The starting design was a nanobody that the model could not seat in any dependable way on its target, a GAF domain-containing protein from Bacteroidota. All structures and outcomes described here were computed, and none was measured in an experiment.

Target: MEGEEDMVANMANISAIIKEMFGFHWVGFYLVKGNELVLGPFQGPVACTRIKFGKGVCGSSWERKETIIVDDIDKFPGHIVCSPLSKSEIVVPIVADGEVIAVLDIDSENYGEFDGEDRGFLEEISRIIVKRE

Starting nanobody: QVQLQESGGGLVQAGGSLRLSCAASGRTFSTLASGWFRQAPGKEREFVAAVRSSGGKTYNADSVKGRFTISRDNAKNTVSLQMNSLKPEDTAVYYCAAGPLAPRTPIGYDYWGQGTQVTVSS

Predicted complex (target, then binder):
């Protein structure tokens, strides 16, 4: 993110850095385009390309405008299976001027991977992304 | 600011045990994750183990899983690495590190100790 002002470029590098630092199964962003989240920059296996408002963990984070931590994705109502190896997930909304413009989505092959420490760190990243725009 | 000091290194026979200790100073240590890395001559510094700031979540490299146990005592500002069933391949300088979230690479750690030598003889 050194001197880079383009949001998508920063998202790409943030995905790569987080993947390298922590080795999570999947790290990436979905971008709000109309009534859908559309796959943005990511690291990991092939993913769903479009997610509807309010659907799945990502769509729910968008709808609620809040971070969602899922300890066991099989217990999350309406979960959308994009990767069969995912067991837990955290989704952080990227909010600009009161509106969600993207979500940061991270999946783990381990149950209960994410907690409040992850939320705090990732929410700070979301604020940094917005401020550079 | 956090300062880290390792101790407990030395020479040990294969199959033996050592306990490394990392003493931390600074008001913010209890809010940071801590980890151990090691570097053998001519090799890159590699991840060994890490523990979140609360002590509840720990992570081990595959090469040491089942043999090494990381723990922390926030009241004493210390992090320890219990090393059992030591092998000659474990010979390295061991470094204590602190930073956010316990990443498995050095890039995420802000504070480092000076290292302590562990030598495992056959």
């Amino acid at each position: 993110m050194e001197g880079e002002e383009d949001m998508v470029a920063n998202m790409a590098n943030i995905s790569a850095i987080i993947k390298e630092m922590f080795g999570f199964h999947w790290v990436g962003f979905y971008l709000v385009k109309g009534n859908e989240l559309v796959l943005g920059p990511f690291q990991g296996p092939v993913a769903c390309t479009r997610i509807k408002f309010g659907k799945g963990v990502c769509g729910s984070s968008w709808e609620r405008k809040e971070t969602i931590i899922v300890d066991d994705i099989d217990k999350f109502p309406g979960h959308i299976v994009c990767s069969p190896l995912s067991k837990s997930e955290i989704v952080v909304p990227i909010v600009a001027d009161g509106e969600v413009i993207a979500v940061l989505d991270i999946d783990s092959e381990n149950y209960g991977e994410f907690d409040g420490e992850d939320r705090g760190f990732l929410e700070e990243i979301s604020r940094i992304i917005v401020k550079r725009e | 600011q956090v300062q880290l000091q390792e101790s407990g290194g030395g020479l040990v026979q294969a199959g033996g045990s050592l306990r490394l200790s990392c003493a931390a100073s600074g008001r913010t240590f209890s809010t940071l994750a801590s980890g151990w890395f090691r570097q053998a001559p001519g090799k890159e510094r590699e991840f060994v183990a890490a523990v979140r700031s609360s002590g509840g979540k720990t992570y081990n490299a595959d090469s040491v899983k089942g043999r090494f146990t990381i723990s922390r005592d926030n009241a004493k500002n210390t992090v320890s690495l219990q090393m059992n069933s030591l092998k000659p391949e474990d010979t390295a300088v061991y470094y204590c590190a602190a930073g956010p979230l316990a990443p498995r690479t050095p890039i995420g750690y802000d504070y480092w100790g000076q290292g302590t030598q562990v030598t495992v003889s056959s």

Residues are numbered sequentially along each chain, not by an antibody scheme.

The first variant, R52E/K57N/P103I, was predicted to be harmful. It removed positive charge from CDR2 and replaced a CDR3 proline with isoleucine. Neither it nor the start had a settled pose, so contacts could not explain the decline.

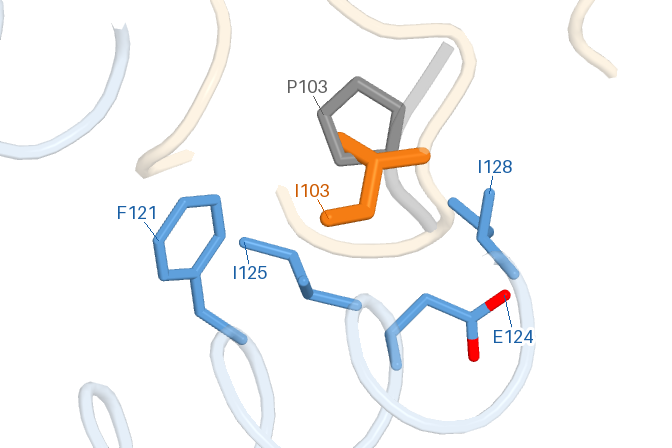
P103I near target Phe121, Glu124, Ile125 and Ile128, with the old binder laid onto the new pose; in close-ups the old side chain is gray, the new one orange and the target's residues blue. In every panel, a dashed line is a polar contact in that particular model; the discussion ignores those that don't recur across predictions.

S53G/P103I/I107R was less likely to bind than the start, by the model. Again there was no reliable interface to read. Both variants shared Ile103, but neither tested it alone, and the start remained the incumbent.

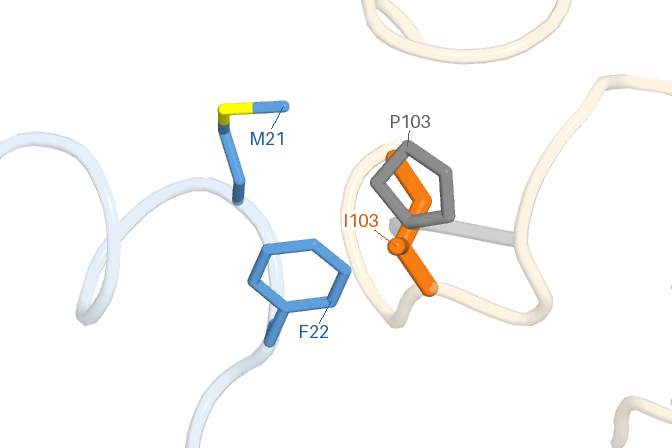
P103I beside target Met21 and Phe22.

A33G/L101M/T105S was expected to enhance affinity greatly, and it became the incumbent. The nanobody now had a defined pose. In CDR3, Met101 lay against target Phe22, Glu117, Asp118 and Phe121, while Ser105 grazed target Glu20 and Met21. Gly33, in CDR1, made no lasting contact. A flexible, nonpolar methionine plausibly suited the site between the phenylalanines, although the credit could not be divided among the edits.

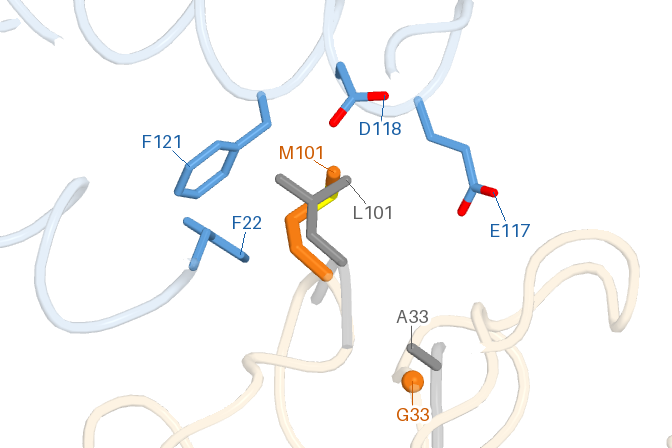
L101M and A33G, with target Phe22, Glu117, Asp118 and Phe121.

P103L/R104G/G108Q, all in CDR3, was predicted to be very harmful. In the incumbent, Pro103 rested on target Met21 and Phe22, and Gly108 brushed that methionine. Arg104 made a backbone-to-backbone hydrogen bond with target Met21, leaned on Phe22 and formed a salt bridge with Glu113. The variant lost its defined pose, perhaps because added bulk and a flexible glycine disturbed the loop.

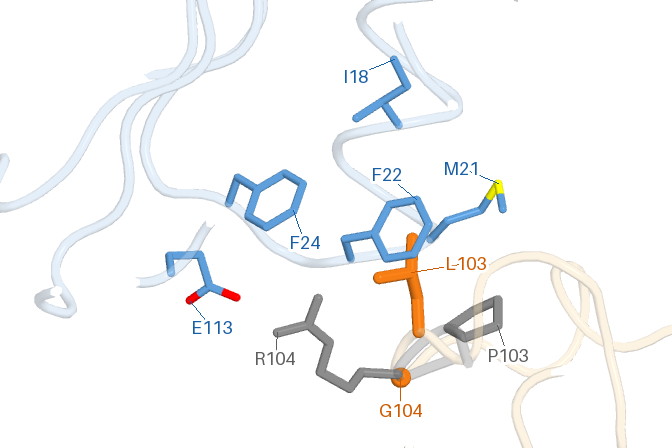
P103L and R104G near target Met21, Phe22 and Glu113, with the variant laid onto the earlier design's pose.

With R52K/P100R/P103A the nanobody was more likely to bind, by the model, and these edits were carried forward. Lys52 kept the arginine's salt bridges to target Asp115 and Asp118. Pro100 had made no persistent contact, whereas Arg100 lay along target Phe121 and paired with Glu124. Ala103 still touched target Met21 but gave up the proline's contact with Phe22.

Elsewhere, the binder's Ser53 backbone gained a hydrogen bond to target Glu117, Ser105 settled against target Glu20, and Lys57 left target Asp115. Arg100 was an attractive explanation, offering a long stem for the aromatic ring and a positive tip for the acid, but it was not isolated.

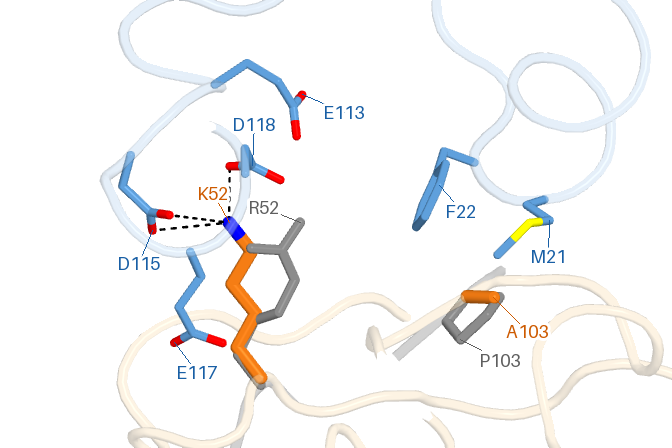
R52K and P103A, with target Met21, Phe22, Asp115, Glu117 and Asp118.

The model made S53L/M101Q/G108S far less likely to bind. Ser53 had hydrogen-bonded to target Glu117 through both backbone and side chain, and leucine had no hydroxyl to offer. Glutamine put a polar amide where Met101 had met target Phe22 and Phe121, and serine added a side chain near target Met21. No dependable pose survived, possibly because polar and nonpolar groups were now mismatched to their partners.

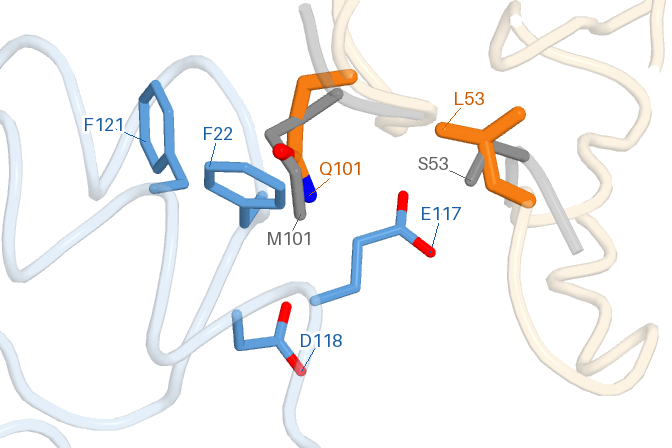
M101Q and S53L, with target Phe22, Glu117, Asp118 and Phe121.

A large reduction in affinity was expected from R100F/I107T/G108D. Phenylalanine could not preserve Arg100's salt bridge to target Glu124. Threonine shrank the nonpolar surface that Ile107 had laid on target Glu20 and Met21, and aspartate brought negative charge toward an already acidic face. Any of these might have explained why the model could no longer place the nanobody.

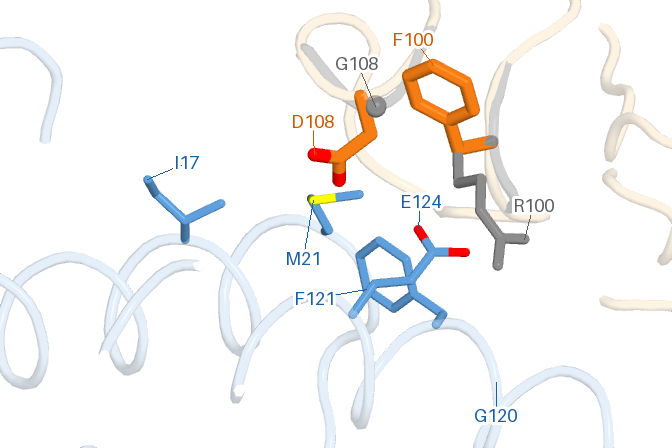
R100F and G108D near target Met21, Phe121 and Glu124, with the variant laid onto the earlier design's pose.

Y59I/S105Q/I107P was predicted to be strongly harmful. It removed the CDR2 tyrosine that hydrogen-bonded to target Glu113, enlarged Ser105 beside target Glu20, and put a backbone-constraining proline in place of Ile107. With the resulting pose uncertain, these effects could not be separated.

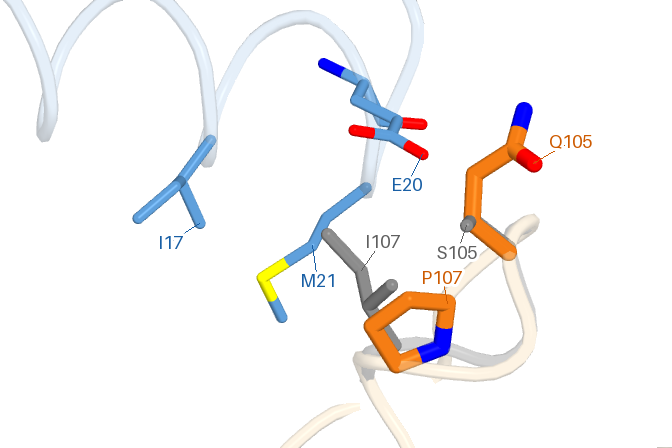
S105Q and I107P near target Ile17, Glu20 and Met21, with the variant laid onto the earlier design's pose.

S105T/I107G/G108P left the nanobody much less likely to bind, by the model. This stretch of CDR3 had lain along target Glu20 and Met21, and the variant had no settled placement. Glycine stripped away the Ile107 side chain, while proline restricted the formerly flexible position 108, so both packing and loop shape may have suffered.

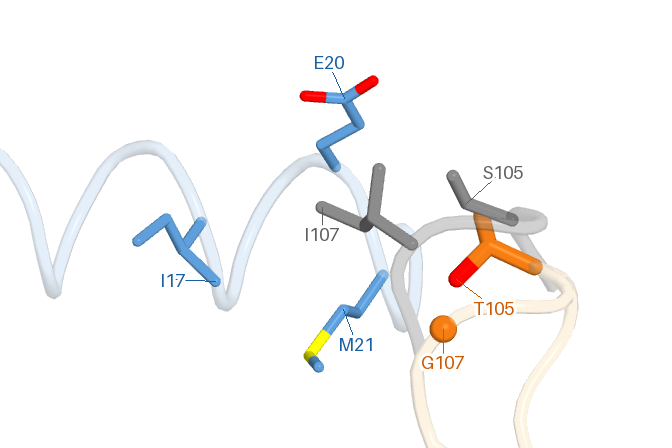
S105T and I107G, with target Ile17, Glu20 and Met21.

R104I on its own was predicted to be helpful, and it joined the incumbent. The backbone hydrogen bond with target Met21 persisted. Arg104 had by this stage been hydrogen-bonding to the backbone of target Phe22, without its earlier salt bridge, and isoleucine made a packing contact with that residue instead. The gain belonged to this edit, and it suggested that nonpolar cover of the phenylalanine was worth more than the arginine's polar contact.

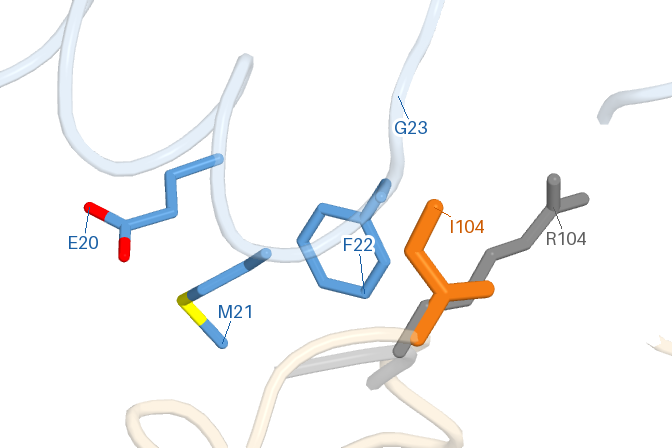
R104I beside target Glu20, Met21, Phe22 and Gly23.

S53D/M101S/I104V was expected to reduce affinity sharply. Asp53 kept the backbone hydrogen bond to target Glu117 but set a like charge beside it, and the binder's Ser54 lost its bond to that glutamate. Ser101 still touched target Phe22 and hydrogen-bonded to Glu117, but no longer reached Asp118 or Phe121. Val104 retained the isoleucine's contacts.

New backbone hydrogen bonds, from the binder's Ala102 to target Glu117 and from Ser105 to target Met21, did not compensate. Charge repulsion and the lost methionine packing were the likeliest causes.

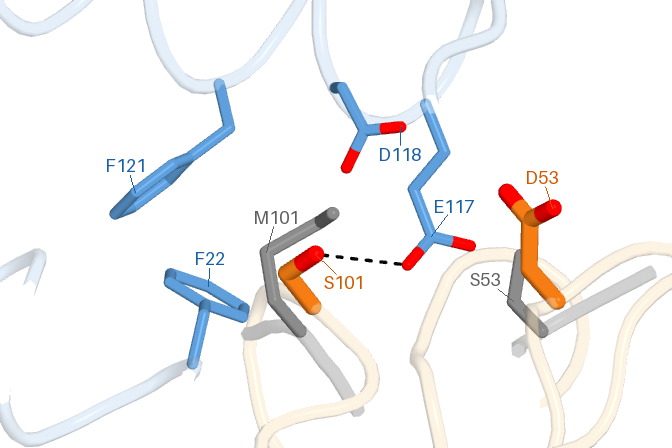
M101S and S53D, with target Phe22, Glu117, Asp118 and Phe121.

For S54N/A103V/S105T, the prediction was one of serious harm. Asn54 only skimmed target Asp115 and Glu117, where serine had hydrogen-bonded to the glutamate. Val103 touched target Met21 and Phe22, as Ala103 did in this incumbent, and Thr105 stayed against target Glu20. However, Lys52's packing and Ser53's backbone bond to target Glu117 disappeared, as did Ile107's contact with target Glu20. Slightly larger side chains seemed to have loosened a close fit.

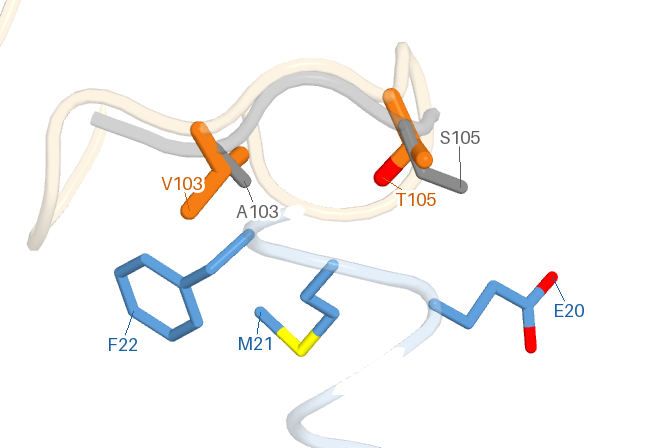
A103V and S105T, with target Glu20, Met21 and Phe22.

R100P/I104R/D110I was, by the model, far less likely to bind. Proline abandoned Arg100's contacts with target Phe121 and Glu124. Arg104 kept the backbone bond with target Met21, hydrogen-bonded to the Phe22 backbone and formed a salt bridge with Glu113, but gave up the isoleucine's packing. Position 110 made no steady contact either way. The restored salt bridge did not offset the losses.

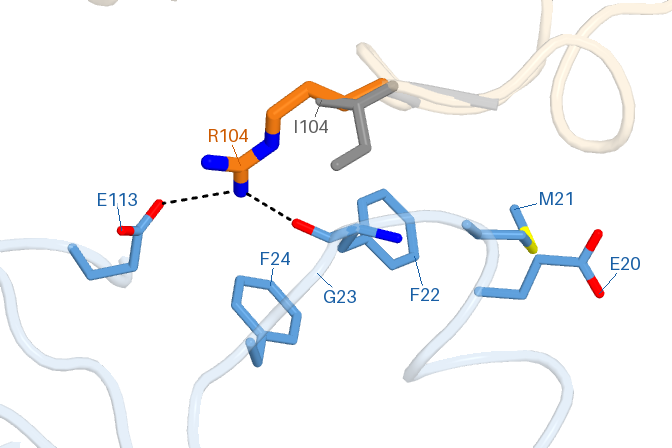
I104R, with target Met21, Phe22 and Glu113.

The lone edit K52P was expected to reduce affinity severely. Lys52 had lain against target Asp115 and Glu117 and formed salt bridges with Asp115 and Asp118. With proline there, the pose became uncertain. Since arginine had made the same bridges, positive charge appeared important, though proline might also have distorted CDR2.

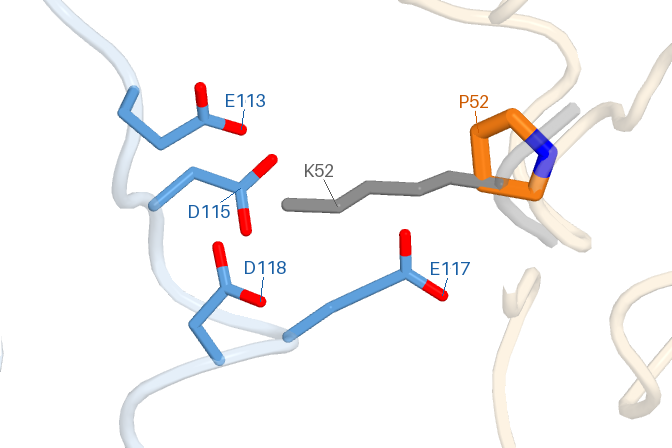
K52P, with target Glu113, Asp115, Glu117 and Asp118.

S34M/R100P/I104R was predicted to be highly harmful. Neither serine nor methionine at CDR1 position 34 engaged the target steadily. Pro100 again lost target Phe121 and Glu124, and Arg104 again traded packing for polar contacts. A similar decline with a different third edit pointed toward the shared reversions.

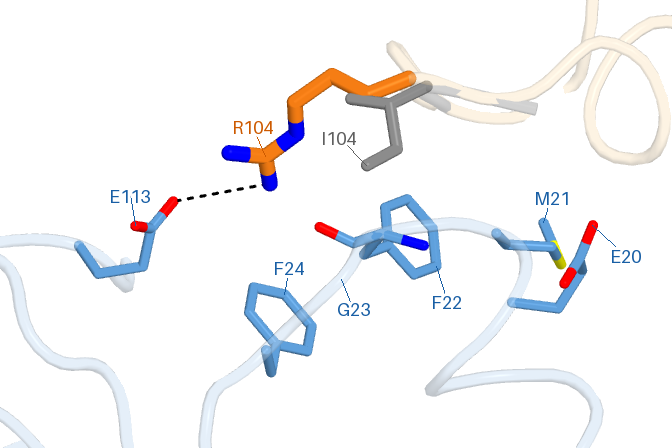
I104R beside target Met21, Phe22, Gly23 and Glu113.

G56S was predicted to be harmless, leaving the outlook essentially unchanged. The CDR2 glycine had made no stable contact, and serine came only fleetingly against target Asp115 and Glu117. The position seemed peripheral, and the incumbent kept its glycine.

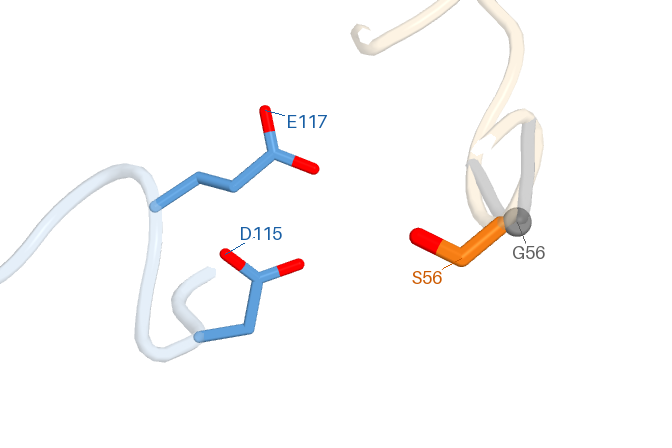
G56S near target Asp115 and Glu117.

The best design overall therefore carried A33G/R52K/P100R/L101M/P103A/I104 in place of Arg104/T105S, combining the edits of the third, fifth and tenth variants. It was far more likely to bind than the start, by the model, although its interface was predicted with only moderate confidence.

Final nanobody: QVQLQESGGGLVQAGGSLRLSCAASGRTFSTLGSGWFRQAPGKEREFVAAVKSSGGKTYNADSVKGRFTISRDNAKNTVSLQMNSLKPEDTAVYYCAAGRMAAISPIGYDYWGQGTQVTVSS

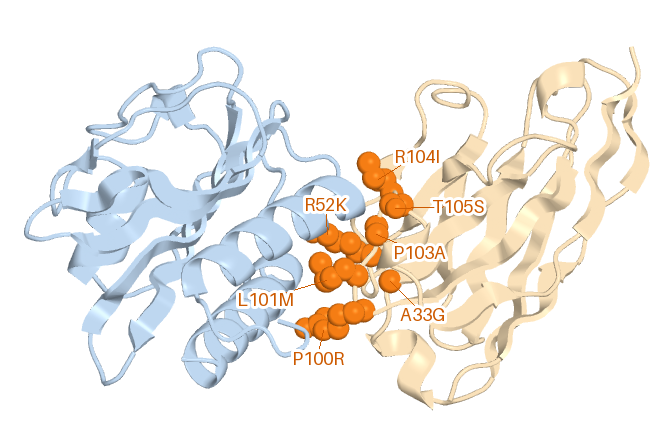
The whole final complex, with the target pale blue, the binder pale orange and the side chains that differ from the start as orange spheres.

The predictions favored a binder that covered the target's nonpolar patch of Met21, Phe22 and Phe121 while complementing the acids around it. In CDR3, that meant methionine at 101, isoleucine at 104 with its backbone bonded to target Met21, and isoleucine at 107 against target Glu20 and Met21. Small residues at 103, 105 and 108 accompanied the best fit, and Arg100 reached target Phe121 and Glu124.

In CDR2, they favored a positive side chain at 52 for target Asp115 and Asp118, and small hydroxyl-bearing residues at 53 and 54 for target Glu117. The binder's Tyr59 hydrogen-bonded to target Glu113, and Lys57 to the backbone of target Gly112.

The predictions disfavored acids facing this surface, polar replacements for Met101, added bulk at the small positions, and proline at 52, 100, 107 or 108. Only the preferences for isoleucine over arginine at 104 and lysine over proline at 52 were isolated by single edits; the others were inferred from contacts and from edits made together.